User: The target is a retrotransposon gag domain-containing protein from Cajanus cajan, and the binder is a 70-residue minibinder.

Target sequence: METPLPQGWKPPHLDHYDGTTDPDEHIDLYTTQVNLYTNNDAILCRVFPTSLKGAALNWYTQLPAESINSFSTLVRRFTTQYATSRPHHITLPALASLRQNDDEDKI

Starting binder sequence: PSIEEMIERIDRRADYLERTTVRDRKIVEGLGSKRAERRMIRAAQRAMYIIIKLLLRQDKLQKLLAALNQ

This is the structural model for those sequences.
């Protein structure tokens, strides 16, 4: 359960995403800002590039026009593209490899 | 103006704001000024708010048009 916010609170200033910071955090902040007004999927998709700059905006403009049909698909592609910018940068394959090595140990 | 024309006008205005925001952001990034960048970020946030309001109005008009056409 999230802590209630003070009355009159405004969402934090949303810096434009350039591909160098945590992509999951950016999605959370973006969605929180837009959800103050709407949860409409098409609006979330259409407004999303206004939250980007630099290499991330260029990545977005190079997406095939018909490749994004939902916000969840956009988020999946975005977070996959920038997964290496997460603060704990261990990739999912590396994490899975560590779990498999544990399975090789004797009981 | 017809409901369809109102929808088209909103779409053009939202598209114009989106395109000019992208253009202006690229110009400011090329300047390398942190003061200009901060001003652009604030302007872009105001533009984002306006675009959201335009699209909410457009969504209501699209639902009205759909209801009228059944």
């Amino acid at each position: 359960m999230e802590t209630p916010l003070p009355q009159g609170w405004k969402p934090p200033h949303l810096d434009h995403y350039d591909g160098t910071t945590d992509p999951d955090e950016h999605i959370d902040l973006y969605t929180t800002q837009v959800n103050l007004y709407t949860n409409n999927d098409a609006i979330l998709c259409r407004v999303f590039p206004t939250s980007l700059k630099g290499a991330a905006l260029n990545w977005y403009t190079q997406l095939p026009a018909e490749s994004i049909n939902s916000f969840s698909t956009l988020v999946r592609r975005f977070t996959t593209q920038y997964a290496t910018s997460r603060p704990h940068h261990i990739t999912l394959p590396a994490l899975a490899s560590l779990r498999q090595n544990d399975d090789e140990d004797k009981i | 103006p017809s409901i369809e024309e109102m929808i088209e006008r909103i779409d053009r205005r939202a598209d114009y704001l989106e395109r000019t925001t992208v253009r202006d952001r690229k110009i400011v990034e090329g300047l390398g000024s942190k003061r200009a960048e901060r001003r652009m970020i604030r302007a872009a946030q105001r533009a984002m708010y306006i675009i959201i309001k335009l699209l909410l109005r457009q969504d209501k008009l699209q639902k009205l048009l759909a209801a009228l056409n059944q």

What does the site look like?

Expert: The target offers a largely hydrophobic helical patch of V34, Y37, I43, V47 and T50, with R46 and L57 also available. Its loops add a proline-rich stretch leading to H16, and a turn around K53 and G54. The binder's first helix runs past target R46, K53 and L57, while its second covers the patch and reaches H16. All structures and outcomes here are computed predictions, with no assay behind them.

Each step is compared with the parent sequence, meaning the best design so far.

User: What does the swap E29->Q do in the binder's first helix?

Expert: It is predicted to weaken binding, so the parent sequence stays. Binder E29 hydrogen-bonds to the backbone of target G54. Glutamine has similar reach without the charge, but the variant cannot be placed reliably on the target, so the contacts leave the loss unexplained.

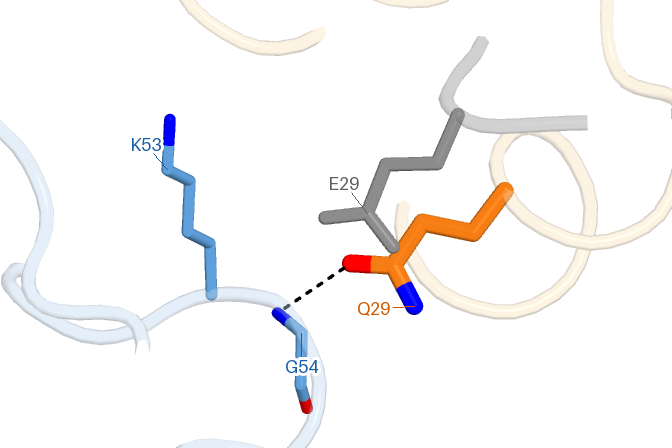
The E29->Q swap near target K53 and G54, with the old side chain gray, the new one orange and target residues blue. Each close-up shows one of several predicted models, with close polar atoms joined by dashes; some don't hold up in repeat predictions, and the text doesn't count them.

User: What about E29->L/D59->L, one swap in each helix?

Expert: This variant is predicted to bind far more weakly and is dropped. In the parent sequence, E29 bonds to the target's G54 backbone and D59 to target N40. Leucine side chains can form neither hydrogen bond, which may matter, but there is no dependable model of the complex, and the two effects cannot be separated.

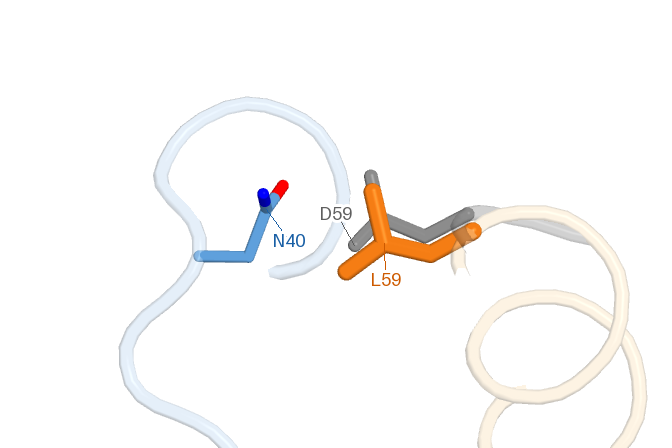
The D59->L swap beside target N40.

User: How does E37->L/M48->L fare in the second helix?

Expert: The pair is expected to hurt badly, and neither swap is kept. Binder E37 forms a salt bridge with target K53, while M48 rests against target V47 and T50. Leucine removes the charge at one position and puts a branched chain at the other. The new arrangement is too uncertain to show which change matters.

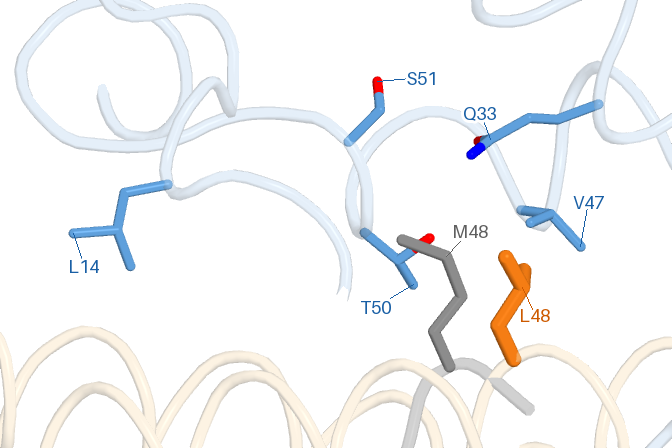
The M48->L swap among target L14, Q33, V47, T50 and S51.

User: And E18->I/Q45->N?

Expert: Together they are predicted to strengthen binding, and both enter the parent sequence. In the first helix, E18 lies against target R46 and forms a salt bridge with it; isoleucine gives up the charge pairing but touches both R46 and T50. In the second, Q45 contacts target H13 and bonds to the L14 backbone, whereas asparagine hydrogen-bonds to target H16 and the backbones of P12 and L14. The shorter amide may fit this loop more closely, though neither swap can be credited alone.

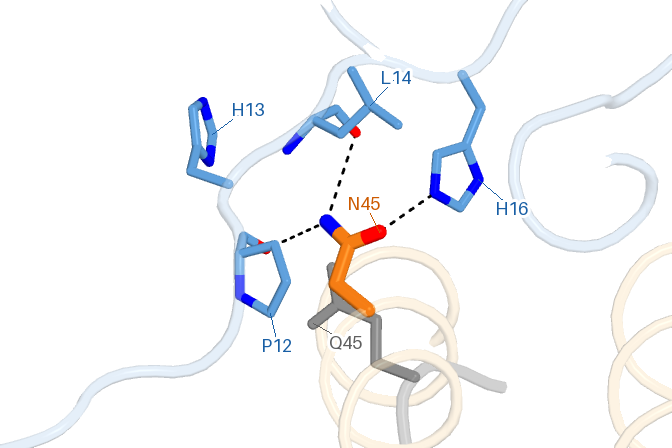
The Q45->N swap with target P12, H13, L14 and H16.

User: What happens with Y49->L in the second helix?

Expert: It is predicted to be advantageous and is carried forward. Tyrosine leans on target Y37. Leucine keeps that contact and adds target L5, W9, K10, P11 and P12. Elsewhere, binder R46 and I50 now meet target L5, and binder K53 meets target P6. A smaller aliphatic side chain plausibly lets the target's N-terminal loop settle against the helix.

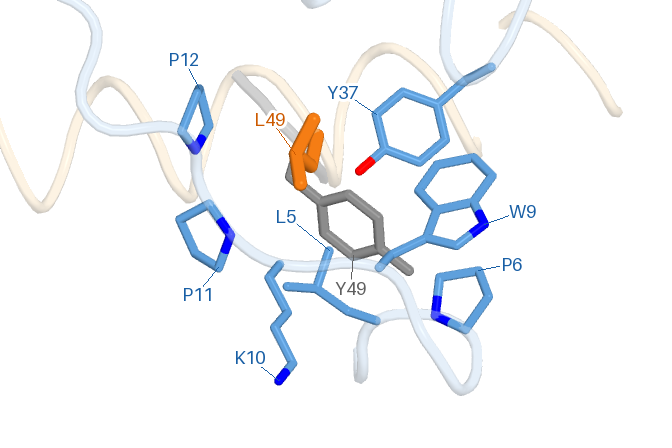
The Y49->L swap with target Y37 and loop residues including L5, W9 and P12.

User: What comes of K26->T/L49->F?

Expert: The variant is inferior by the score, so the parent sequence stands. Binder K26, in the first helix, touches target L57, while threonine finds no lasting partner. Phenylalanine at binder position 49 retains target L5, W9 and Y37 but loses K10, P11 and P12. Binder N45 also loses its bond to the target's L14 backbone. The ring may displace the loop, although the threonine could contribute to the decline too.

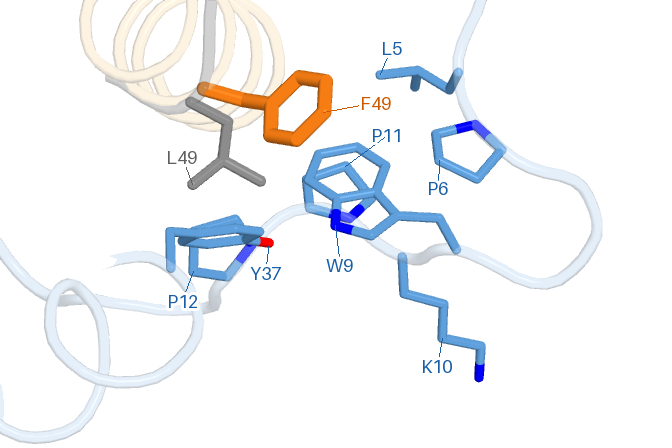
The L49->F swap facing target L5, W9, P11, P12 and Y37.

User: And L55->V, further along the second helix?

Expert: This swap is predicted to be very damaging and is discarded. Binder L55 spans target I43 and R46, but valine reaches only I43. Leucine's extra length seems necessary to cover the arginine, and valine is also less favorable in a helix.

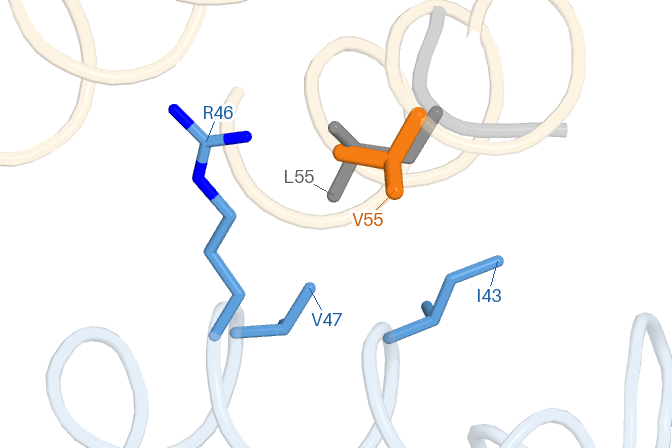
The L55->V swap near target I43, R46 and V47.

User: What does I41->D do in the same helix?

Expert: The variant is predicted to bind far more tightly and becomes the parent sequence. Both side chains sit against target H16. With aspartate present, binder A44 also meets H16 and binder M48 reaches target Y30, while the salt bridge from binder E37 to target K53 disappears and binder L49 loses target L5 and P12. A small acidic group may suit the polar surroundings of target H16 and K53, but the contacts alone do not explain so large a gain.

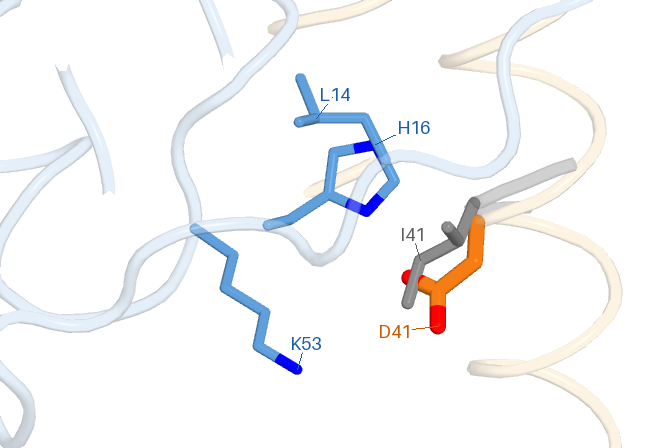
The I41->D swap with target L14, H16 and K53.

User: How about reversing a charge with E29->K?

Expert: The reversal is predicted to be tolerated, with no gain, so E29 stays. Glutamate here touches target K53 and bonds to the G54 backbone, whereas lysine makes no persistent contact. Those interactions appear dispensable in this parent sequence, so losing that bond is a doubtful explanation for the earlier glutamine result, which comes from a different background.

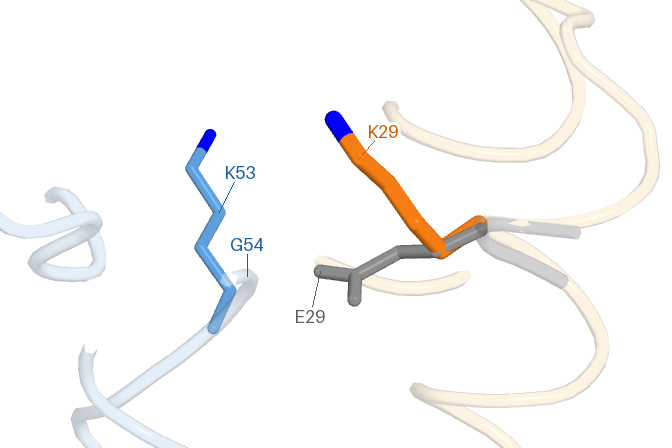
The E29->K swap beside target K53 and G54.

User: What about K26->S?

Expert: Predicted binding is about the same, and the swap is not adopted. Binder K26 lies along target L57 and hydrogen-bonds to T61. Serine holds neither, and binder M48 loses target Y30. These contacts seem to add little, which hints that phenylalanine is the greater problem in K26->T/L49->F, without proving it.

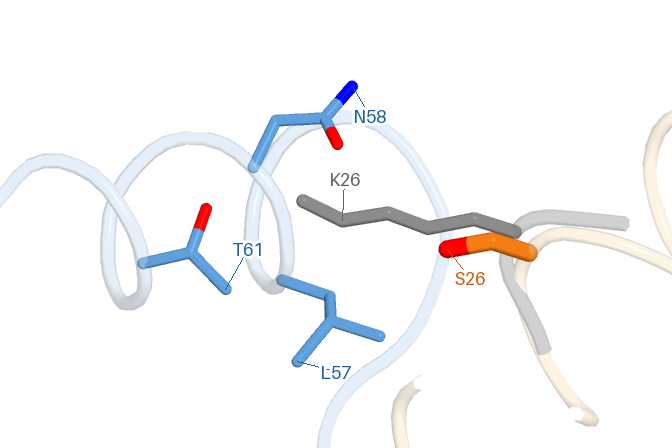
The K26->S swap near target L57, N58 and T61.

User: And R46->L, at the binder's own R46?

Expert: It is expected neither to help nor to hurt, so arginine remains. This second-helix residue bonds to the backbone of target T3 and contacts L5, while leucine only grazes target P11. Its hold on the target's N-terminal end is apparently optional.

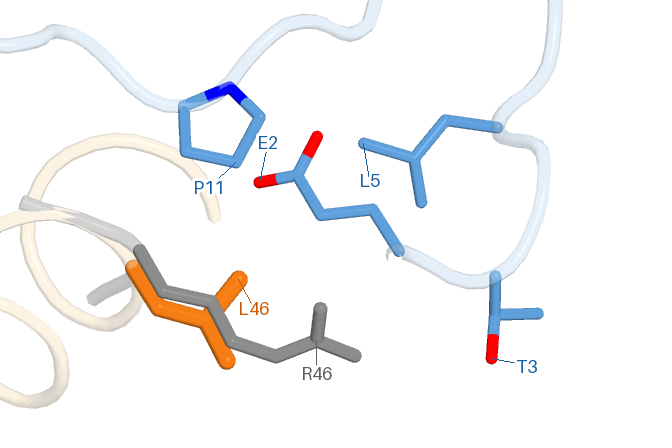
The binder's R46->L swap with target E2, T3, L5 and P11.

User: How does A14->E/V22->E do in the first helix?

Expert: This step is predicted to weaken binding greatly and is set aside. Binder A14 hardly reaches target R46, and glutamate gains a salt bridge to it. However, V22 sits against target L57, and its replacement only brushes P49, L57 and T61. Binder D11 also loses its backbone hydrogen bond with target R46, and binder L56 loses target T38. Placing a charge beside the target's leucine is a plausible cost, though neither swap is isolated. The added salt bridge does not rescue the pair.

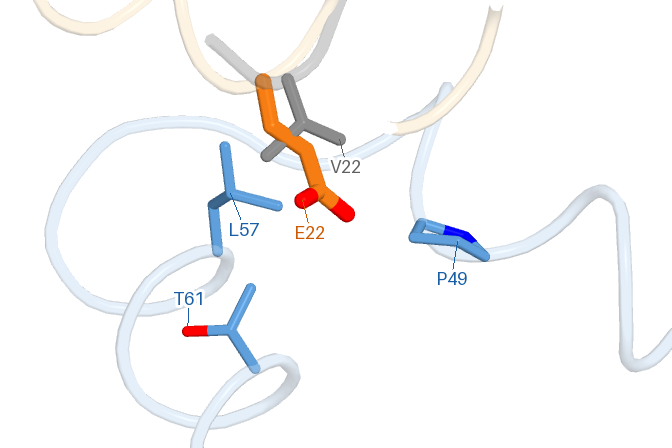
The V22->E swap facing target P49, L57 and T61.

User: What does L49->V change?

Expert: It is predicted to leave binding much as it is, and leucine is retained. Binder L49 contacts target W9, K10, P11 and Y37; valine contacts P12 and Y37. Alongside the tyrosine and phenylalanine variants, this suggests that a modest aliphatic side chain matters more than exactly which loop residues it meets.

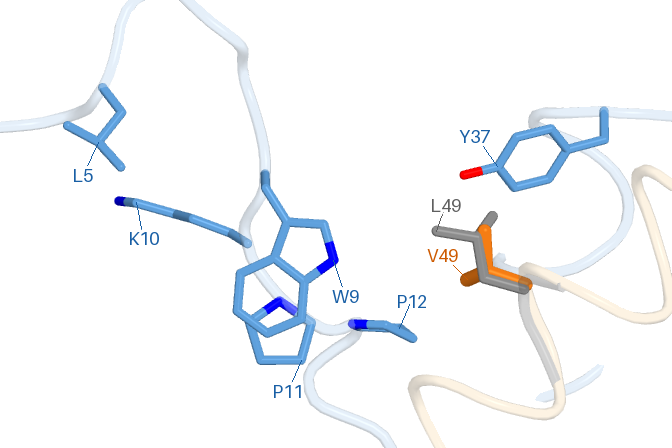
The L49->V swap among target W9, K10, P11, P12 and Y37.

User: And R25->K in the first helix?

Expert: Lysine is expected to hurt, so R25 stays. The arginine hydrogen-bonds to target H16 and lies against K53 and L57. Lysine keeps H16 and L57, loses K53 and adds bonds to the target's T50 and L52 backbones. Binder D41 gains a salt bridge to target K53, but binder A44 and M48 lose target H16 and Y30, respectively. Arginine's broad, flat end may fit better, though these mixed changes give no clear cause.

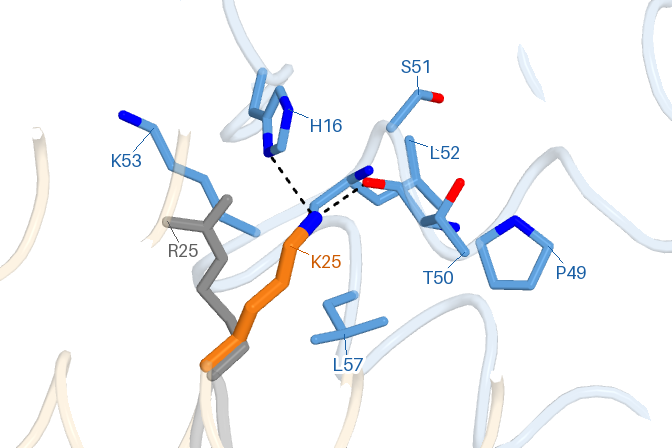
The R25->K swap with target H16, T50, L52, K53 and L57.

User: What about N45->S/L56->V in the second helix?

Expert: The pair is predicted to be tolerated, without improving on the parent sequence, and is not kept. Serine replaces the hydrogen bonds of binder N45 with glancing contacts to target P12 and H16. At binder position 56, leucine meets target T38 and I43, while valine meets Y37 and T38. Binder M48 also loses target T50 and S51. The contacts do not explain why these losses cost so little, and the result cautions against calling the asparagine essential.

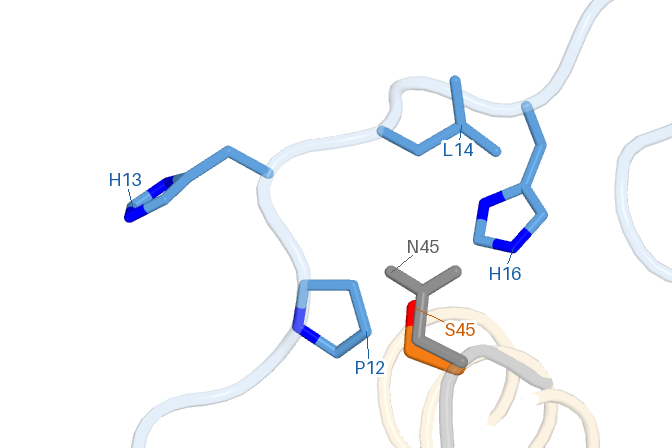
The N45->S swap beside target P12, H13, L14 and H16.

User: How does M48->L fare by itself?

Expert: It is about level by the score, so methionine stays. Binder M48 contacts target L14, Y30, V47, T50 and S51, whereas leucine contacts P12 and V47. Hydrophobic cover of V47 may be enough. This points toward E37->L, or the combination, in the earlier paired loss, but the parent sequence differs and now lacks the E37 salt bridge anyway.

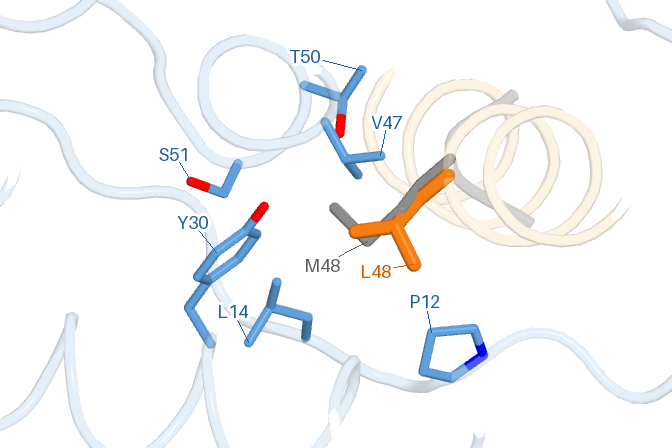
The M48->L swap with target P12, L14, Y30, V47, T50 and S51.

User: Which design ranks highest overall?

Expert: The one carrying E18->I/I41->D/Q45->N/Y49->L, which is predicted to bind far more tightly than the start and has a confidently modelled interface.

Final sequence: PSIEEMIERIDRRADYLIRTTVRDRKIVEGLGSKRAERRMDRAANRAMLIIIKLLLRQDKLQKLLAALNQ

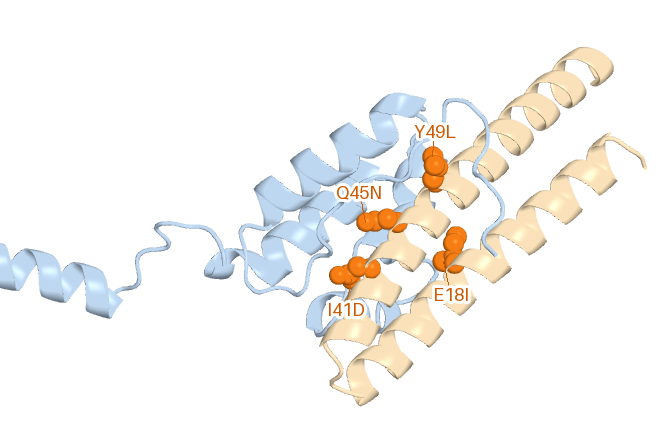
The whole final complex, with the target pale blue, the binder pale orange and side chains that differ from the start as orange spheres.

User: What does this target want from a binder?

Expert: The predictions favor a hydrophobic second-helix face, with binder M48, L49, I52, L55 and L56 covering the patch around target Y37, I43 and V47. Position 55 needs leucine's reach toward target R46. Position 49 suits leucine or valine, and 48 accepts methionine or leucine. Beside target H16, they strongly favor aspartate over isoleucine at binder position 41, with a small polar residue at 45.

On the first helix, they favor arginine at 25 and retaining V22 against target L57, with D11 and I18 against target R46. Support for binder I18, V22 and N45 comes only from paired swaps, and for D11 and I52 only from contacts. Binder K26, E29 and R46 each tolerate a replacement in the final background.

The predictions argue against valine at binder position 55, lysine at 25, aromatic rings at 49 and glutamates at 14 and 22 together. In the starting background, they also disfavor E29->Q and the leucine pairs at 29 and 59 or at 37 and 48.